# A Minibinder Against a Flagellar Hook-Associated Protein

The target is the flagellar hook-associated protein 2 C-terminal domain-containing protein from Selenomonadaceae.

Target sequence: MAMTINSMINNNYSFSQFTQNYGISSNSKNVNRNTAISTMWNNYASNQNSNYGFNATDIYGIKESARELLSSYESTRKDFNEDFSSKMDDLSKSLKNLKATDFNVGKDALTKKEVTTTDKDGKTTTSTQTEMSDGLKTALKNVKDFVSSYNDSVSFIKDNASISKRMGRVNEMFADTTYRASNYNSIGIGVGKDGSLSVDEDKLANAITNSPDKVSRILGKDGLAGKTESHISAANAQKDKLFPSVESLFGKELKTAQVYTGSAMLRMNGYANMGNFLNMYW

Starting binder sequence: MREKIRAFAKVLRNLKKLQERAGGRNPELYYFLKDIYKVLSKLLPLIVQFRRRRRRRRRRRRR

Backbone model:
Amino acid sequence: MAMTINSMINNNYSFSQFTQNYGISSNSKNVNRNTAISTMWNNYASNQNSNYGFNATDIYGIKESARELLSSYESTRKDFNEDFSSKMDDLSKSLKNLKATDFNVGKDALTKKEVTTTDKDGKTTTSTQTEMSDGLKTALKNVKDFVSSYNDSVSFIKDNASISKRMGRVNEMFADTTYRASNYNSIGIGVGKDGSLSVDEDKLANAITNSPDKVSRILGKDGLAGKTESHISAANAQKDKLFPSVESLFGKELKTAQVYTGSAMLRMNGYANMGNFLNMYW
Amino acid sequence: MREKIRAFAKVLRNLKKLQERAGGRNPELYYFLKDIYKVLSKLLPLIVQFRRRRRRRRRRRRR
């Protein structure tokens, strides 16, 4: 043991007096906790400079640099939450239109007509022209808009699936379209490996015209629309936990730091209150 | 973004230097700095990965 009796007494009195004076249960004491962190760093610097080759400038420089990194992390979390909310809002808007879509457009909503063209030399070519009613056009547009928004969400979620276990589970949830790929394919909706969707417009138009009840079942409240609504609700319910907080990342490290430091100040005002420390940077 | 990544890498290097200067002299300070380094080194990849992916998504939308 390198510590003297006076050193042990001074350490004990400092931490005990400090933690008693600054109370532990209220966010209104954030300024006091930041002072405690600064006092801890200054105390380490004073002791280290005399015996261990450290000075207050080195310690203060690390503190300021860590503050910047923590601030940038919180800014990044805020940007993620904004992007995530934007994707869920866009998807919710297209979902509302999909749920309101009437697929009973009638058998004559889709017609195919062969058109023969003749050039100036008398040579003919034949092509097929497709004509759609306004009702069918609207139904197709609503499905395509939803597929586009769904794919935007899948792409965002997949890109960020590694941020947390929760985000990984959201990624799996939005990939549930793969479980029913044959059903979606039967009405002209392809399913990618990541759960993204594609539209075969001709196949979908035929399915709407010939089998509107089947399309409604697959895409409606008991199918894609209902499952997507459930996914949006589940993801939004845990939104603030998808990009992890500093506090959630500190759990194990705080326990380890407590064992090595033995300091009530570090347990109460250092590691455990870095979230309050970030709030001072806004 | 490149300047921010450099600044954050400098934060981790300075913290690592301070940790190394504590080594063999003050075990309590050494393990404290080691734990802070471990946590902060977790934060930087999350910042960088999200910022890079966000920039890539924005470029795709412009095309």
């Amino acid at each position: 043991m390198a510590m003297t009796i006076n050193s042990m007494i001074n350490n004990n009195y400092s931490f005990s007096q400090f933690t008693q004076n600054y109370g532990i249960s209220s966010n209104s004491k954030n300024v006091n906790r930041n002072t405690a962190i600064s006092t801890m760093w200054n105390n380490y610097a004073s002791n280290q400079n005399s015996n261990y080759g450290f000075n207050a400038t080195d310690i203060y420089g690390i503190k300021e640099s860590a503050r910047e990194l923590l601030s940038s992390y919180e800014s990044t979390r805020k940007d993620f939450n904004e992007d995530f909310s934007s994707k869920m809002d866009d998807l919710s808007k297209s979902l509302k239109n999909l749920k309101a879509t009437d697929f009973n457009v009638g058998k004559d909503a889709l017609t195919k007509k062969e058109v023969t063209t003749t050039d100036k030399d008398g040579k003919t070519t034949t092509s097929t022209q497709t004509e759609m009613s306004d009702g069918l056009k609207t139904a197709l547009k609503n499905v395509k808009d939803f597929v586009s928004s769904y794919n935007d969400s899948v792409s965002f979620i997949k890109d960020n699936a590694s941020i947390s276990k929760r985000m990984g589970r959201v990624n799996e949830m939005f990939a549930d379209t793969t479980y029913r790929a044959s059903n979606y394919n039967s009405i002209g909706i392809g399913v990618g490996k990541d759960g993204s969707l594609s539209v075969d417009e001709d196949k979908l138009a035929n399915a709407i015209t010939n089998s509107p009840d089947k399309v409604s079942r697959i895409l409606g409240k008991d199918g894609l629309a209902g499952k997507t609504e459930s996914h949006i609700s589940a993801a939004n319910a845990q939104k603030d936990k998808l990009f992890p907080s500093v506090e959630s990342l500190f759990g194990k490290e705080l326990k380890t730091a407590q064992v090595y430091t033995g300091s009530a100040m570090l347990r109460m005002n250092g590691y455990a209150n870095m979230g309050n420390f970030l709030n001072m940077y806004w | 973004m490149r300047e921010k990544i450099r600044a954050f890498a400098k934060v981790l290097r300075n913290l690592k230097k301070l940790q190394e200067r504590a080594g063999g002299r003050n075990p309590e300070l050494y393990y404290f700095l080691k734990d802070i380094y471990k946590v902060l080194s977790k934060l930087l990849p999350l910042i960088v990965q999200f910022r890079r992916r966000r920039r890539r998504r924005r470029r795709r939308r412009r095309r």

Every structure and binding outcome here is computed, and none is measured.

## Round 1: F8Y+F50V

In silico, F8Y+F50V should lower affinity for the target. In the binder's first helix, Tyr8 meets the same target residues as Phe8: Glu68, Leu69 and Ser72. In the second, Phe50 lies against target Thr76, Asp79, Phe80 and Phe243, whereas Val50 misses Asp79 and Phe80, and the pose shifts. Losing the ring is the likelier cause, though neither mutation is isolated. The starting sequence remains the working design.

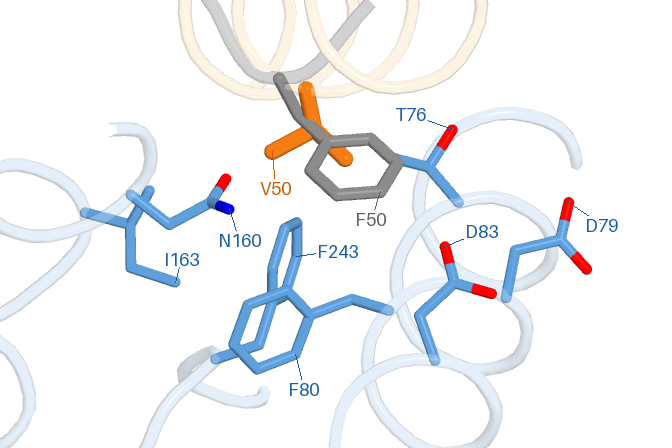
F50V near target Thr76, Asp79, Phe80 and Phe243, with the old side chain gray, the new one orange and target residues blue. Only one of the repeated predictions is pictured each time, with dashes for its possible hydrogen bonds; the description keeps to bonds found in a majority of the models.

## Round 2: L33V+I47N+F50I+R53N

The prediction flags L33V+I47N+F50I+R53N as probably far looser than the working design. No reliable pose emerges, so only the old contacts can be read. Binder Leu33 grazes target Trp41, Ile47 rests against target Leu69, Ser72 and Tyr73, and Arg53 hydrogen-bonds to the backbone of target Asp159. A polar amide at 47 and a missing ring at 50 plausibly undermine neighboring nonpolar contacts. The set is discarded.

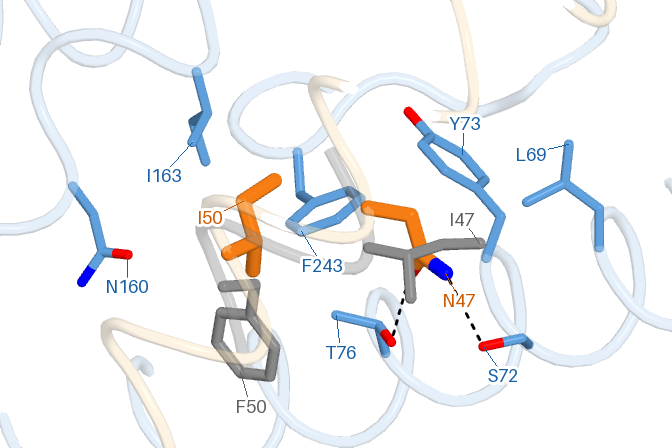
F50I and I47N with target Leu69, Tyr73, Thr76 and Phe243.

## Round 3: F8Y+L29F+I36L+R53S

Predicted binding after F8Y+L29F+I36L+R53S is better than that of the working design. Binder Leu29 reaches only target Tyr44, while Phe29 also covers Met40 and Trp41, a patch well suited to an aromatic ring. Binder Leu36 finds target Trp282, and Tyr8 trades contact with target Glu68 for a hydrogen bond to Ser72. Binder Ser53 gives up arginine's bond to target Asp159. Broader hydrophobic burial may explain the gain, but the credit cannot be divided. All four mutations are carried forward.

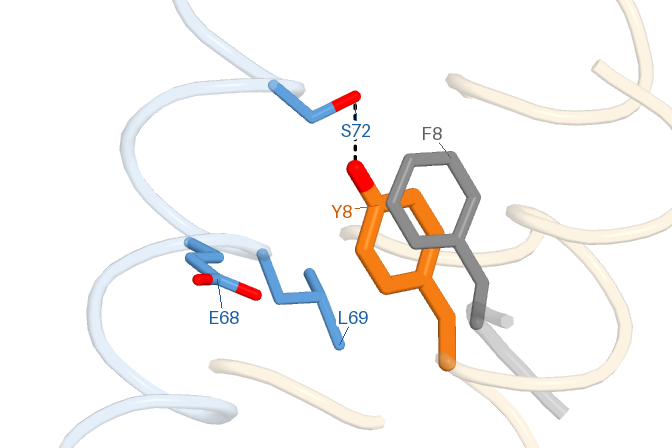
F8Y with target Glu68, Leu69 and Ser72.

## Round 4: V11L

The binder with V11L is expected to bind the target more avidly than the working design. Its Val11 touches target Ser65 and Ala66; Leu11 keeps both and extends to Ile62 and Leu69, along the same helical face. The longer side chain seems to fill space that valine leaves open, outweighing the loss of the hydrogen bond from binder Tyr8 to target Ser72. V11L is kept.

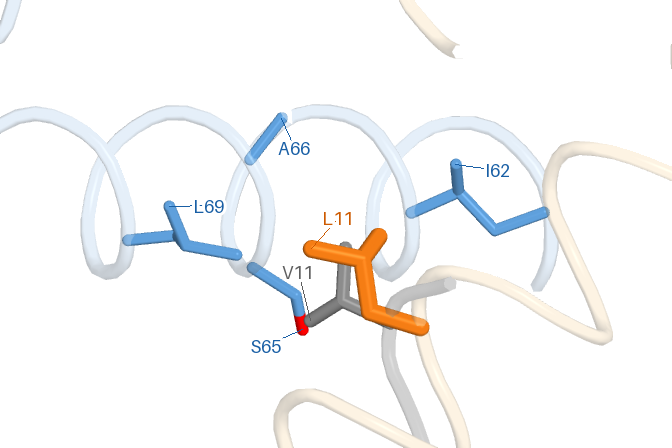
V11L with target Ile62, Ser65, Ala66 and Leu69.

## Round 5: Y8L+L44Y+F50M+R54K

According to the prediction, Y8L+L44Y+F50M+R54K makes the binder much worse at holding the target. The variant cannot be placed with confidence. In the working design, Phe50 sits among target Phe80, Phe156 and Phe243, and Arg54 forms salt bridges with target Asp79 and Asp83. Methionine and lysine may be poor substitutes for these flat groups, although the ring removed at 8 or added at 44 could also matter. None is retained.

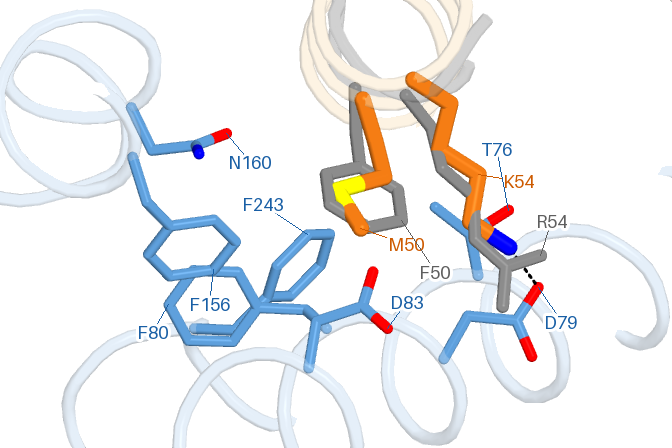
F50M and R54K with target Asp79, Phe80, Asp83, Phe156 and Phe243.

## Round 6: L18I+R21K+F29Y+L40G

L18I+R21K+F29Y+L40G registers as a large predicted regression from the working design. Binder Leu40 contacts target Ala66, Leu69 and Leu70, but glycine, which also tends to destabilize helices, only skims Leu69. In a shifted pose, binder Tyr29 leaves target Met40, Trp41 and Tyr44 for Phe54. Binder Ile18 loses target Tyr44, and Lys21 has no stable partner. The damage appears spread over both helices, and the set is dropped.

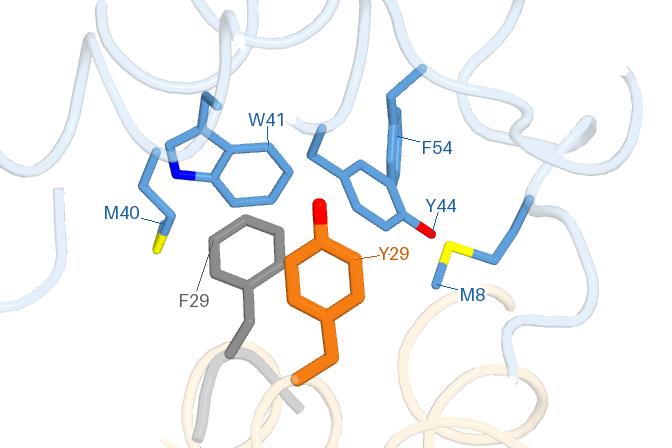
F29Y with target Met40, Trp41, Tyr44 and Phe54.

## Round 7: Q49I

In silico, Q49I should not appreciably alter affinity for the target. Binder Gln49 hydrogen-bonds to target Ser162, while Ile49 leans on target Ile163 instead. A polar contact is apparently exchanged for a nonpolar one of similar worth. The working design keeps Gln49.

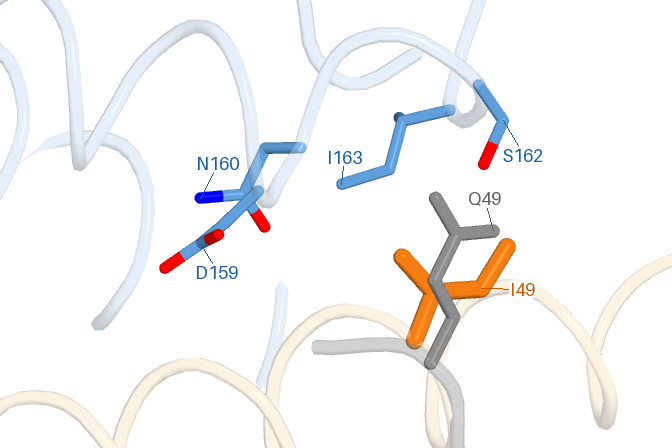
Q49I with target Ser162 and Ile163.

## Round 8: A22L+P27Y

A22L+P27Y is flagged in the prediction as probably looser than the working design. Binder Leu22 makes fuller contact with target Tyr44 than alanine does, and neither proline nor tyrosine at 27 engages the target consistently. The contacts do not explain the decline. Both mutations are left behind.

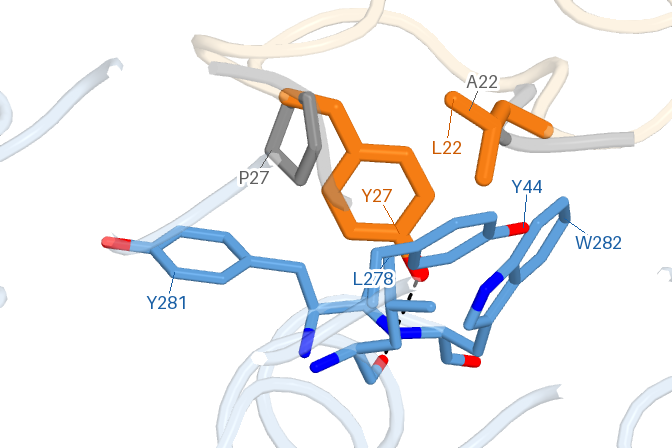
P27Y and A22L with target Tyr44, Leu278, Tyr281 and Trp282.

## Round 9: D35N

Modelled binding after D35N is on par with that of the working design. Binder Asp35 only brushes target Phe250, Glu253 and Ala257, and Asn35 makes no lasting contact. The charge seems to contribute little in this pose, and Asp35 stays.

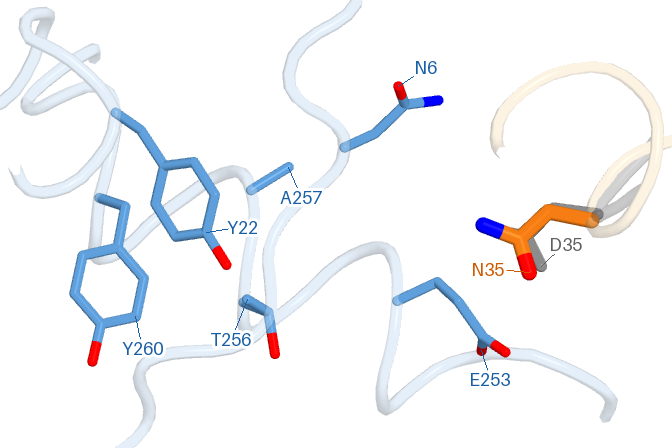
D35N with target Glu253, Thr256, Ala257 and Tyr260.

## Round 10: F29L+R60K

The binder with F29L+R60K is expected to bind the target less avidly than the working design. Restoring binder Leu29 surrenders target Met40 and Trp41, leaving only Tyr44. Binder Lys60 loses arginine's hydrogen bond to target Ser155 and its salt bridge with Asp159. The result agrees with round 3 on the likely value of Phe29, though either loss could be responsible. The pair is rejected.

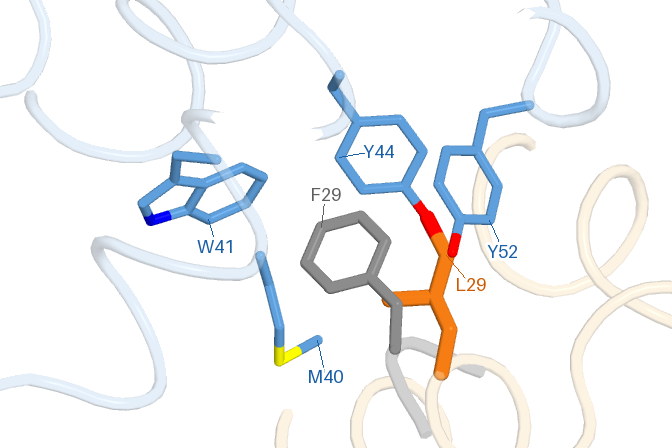
F29L with target Met40, Trp41 and Tyr44.

## Round 11: K17Y+R21Q+I47Q+S53A

According to the prediction, K17Y+R21Q+I47Q+S53A makes the binder worse at holding the target. Binder Gln47 gains hydrogen bonds to target Ser72, Thr76 and the Tyr73 backbone, but loses Leu69. Binder Gln21 lacks arginine's bond to the target Tyr52 backbone, while Tyr17 still meets target Phe54 and Ala53 touches target Asp159. The new hydrogen bonds may not repay the cost of stripping water from an amide at 47. The working design is unchanged.

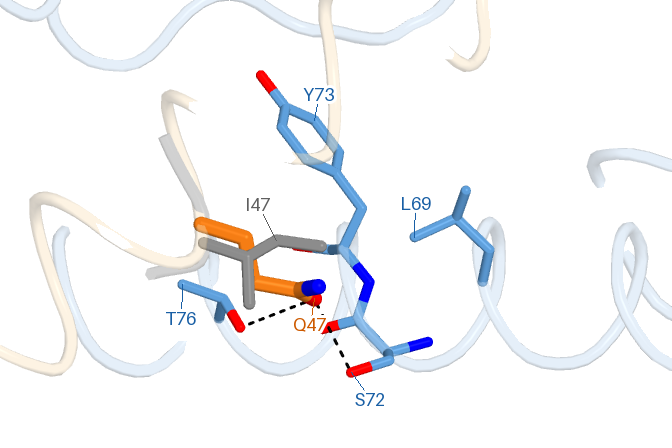
I47Q with target Leu69, Ser72, Tyr73 and Thr76.

## Round 12: Y8V+L15Y+E28D+F32H

Y8V+L15Y+E28D+F32H comes out as a computed regression from the working design. Binder Val8 loses target Glu68, Leu69 and Ser72, and Asp28 scarcely reaches target Met40. Binder His32 hydrogen-bonds to target Tyr260 but abandons Trp41. The binder moves, bringing its Tyr15 onto target Tyr44 and pulling its Leu11 from target Ser65, Ala66 and Leu69. The new contacts apparently fail to replace the old packing, and the set is not adopted.

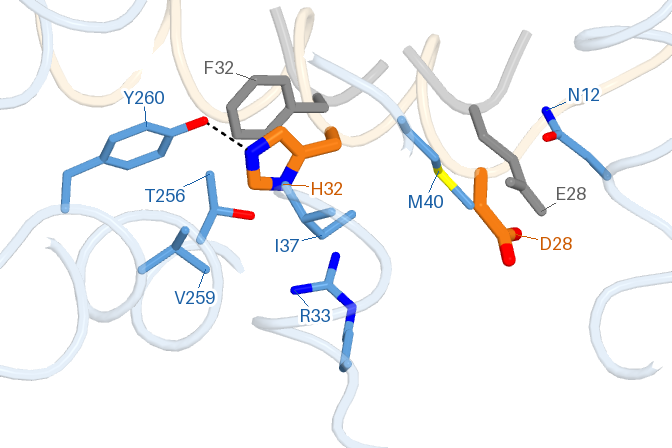
F32H and E28D with target Ile37, Met40, Thr256 and Tyr260.

## Round 13: N26D

In silico, N26D should leave affinity for the target about the same. In the binder's connecting loop, Asn26 rests against target Tyr44. Asp26 adds a hydrogen bond to that tyrosine and a contact with target Met40, but competition from water may cancel the benefit. Asn26 is retained.

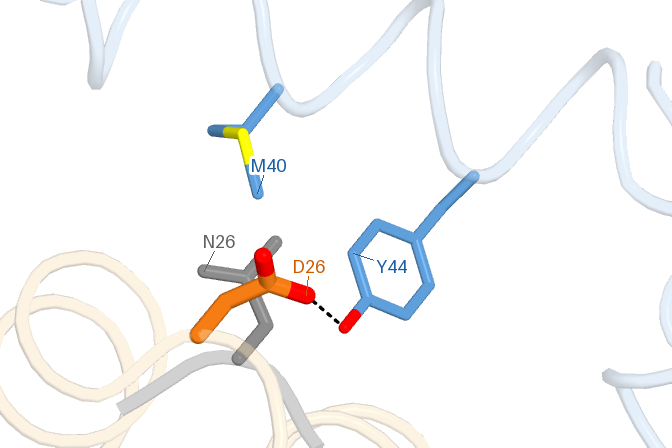
N26D with target Met40 and Tyr44, the old binder superimposed on the new pose.

## Round 14: R21K+Y31L+D35N+V39F

The prediction marks R21K+Y31L+D35N+V39F as probably looser than the working design. Binder Lys21 keeps target Phe54 but loses Tyr52, binder Leu31 lets go of target Tyr260, and binder Phe39 holds target Phe250 without Glu253. Since D35N alone is neutral, the other three mutations are the likelier causes. All are discarded.

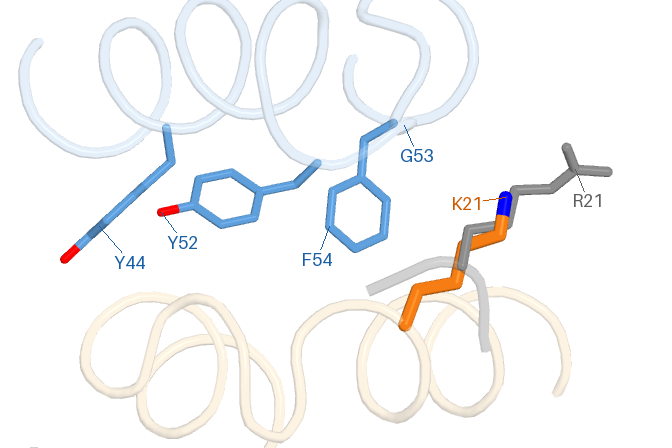
R21K with target Tyr52, Gly53 and Phe54.

## Round 15: N14G+D35E+L43F+S53M

Predicted binding after N14G+D35E+L43F+S53M is far worse than that of the working design. Binder Phe43 adds target Leu70 and Leu249 to leucine's contacts, yet its neighbors Leu40 and Ile47 lose target Leu70 and Leu69, respectively, which suggests crowding. Binder Gly14 loses target Phe54 and may weaken the first helix. Contacts from binder Glu35 to target Ala257 and from binder Met53 to target Asp159 bring no rescue, and the set is dropped.

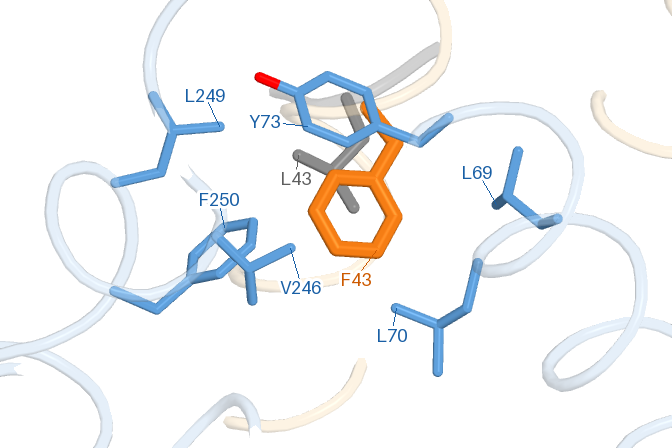
L43F with target Leu69, Leu70, Tyr73, Val246 and Leu249.

## Round 16: R21Q+L43V

The binder with R21Q+L43V is expected to bind the target more avidly than the working design. Its Gln21 exchanges arginine's bond to target Tyr52 for hydrogen bonds with target Tyr44, Gln48 and the Phe54 backbone, as suits an amide that both donates and accepts. Binder Val43 keeps target Leu69 and Tyr73 while releasing Val246, and binder Arg25 gains a bond to target Gln48.

Gln21 forms no such network in round 11, so its value seems to depend on context; perhaps the smaller Val43 lets the helices settle differently. Both mutations are kept, and neither can be credited alone.

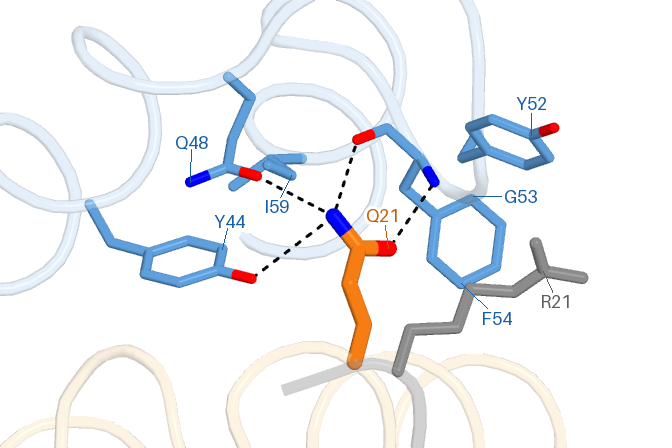
R21Q with target Tyr44, Gln48, Tyr52 and Phe54.

## What the target wants from a binder

The best design overall is that of round 16, carrying F8Y+V11L+R21Q+L29F+I36L+L43V+R53S. It is predicted to bind far better than the start, with a confidently modelled interface.

Final binder sequence: MREKIRAYAKLLRNLKKLQEQAGGRNPEFYYFLKDLYKVLSKVLPLIVQFRRSRRRRRRRRRR

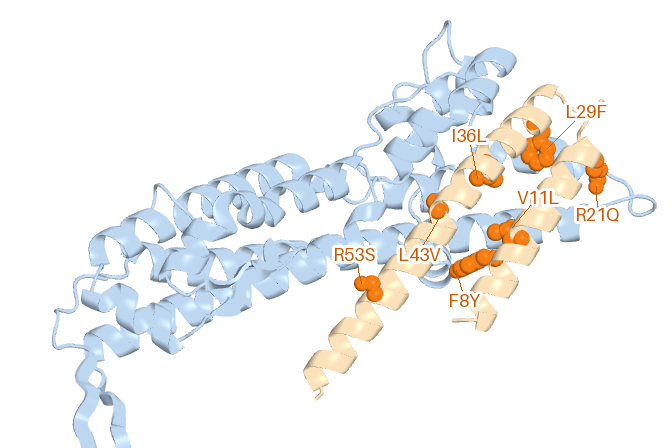
The final complex, with the target pale blue, the binder pale orange and side chains that differ from the start as orange spheres.

The predictions favor an extended hydrophobic face across both binder helices. On the first, Leu11, the only improvement isolated by a single mutation, spans target Ile62 to Leu69. On the second, Phe29, Phe32 and Leu36 cover the aromatic patch around target Trp41. Aliphatic side chains at binder positions 40, 43 and 47 follow target Leu69 and Tyr73, and binder Phe50 sits among target Phe80, Phe156 and Phe243. Every variant replacing that ring fares worse, though always alongside other mutations.

Around this face, the favored design has Gln21 bonding to target Tyr44 and Gln48, and arginines at 51, 54, 57 and 60 facing the acidic patch of target Asp79, Asp83 and Asp159. Binder positions 26, 35 and 49 tolerate the single mutations tried.

With the caution due to mutations made in groups, the predictions disfavor amides at binder position 47, glycine at 14 or 40, a bulky ring at 43, and lysine in place of interface arginines. They reward side chains whose size and polarity match the local surface more reliably than they reward added contacts.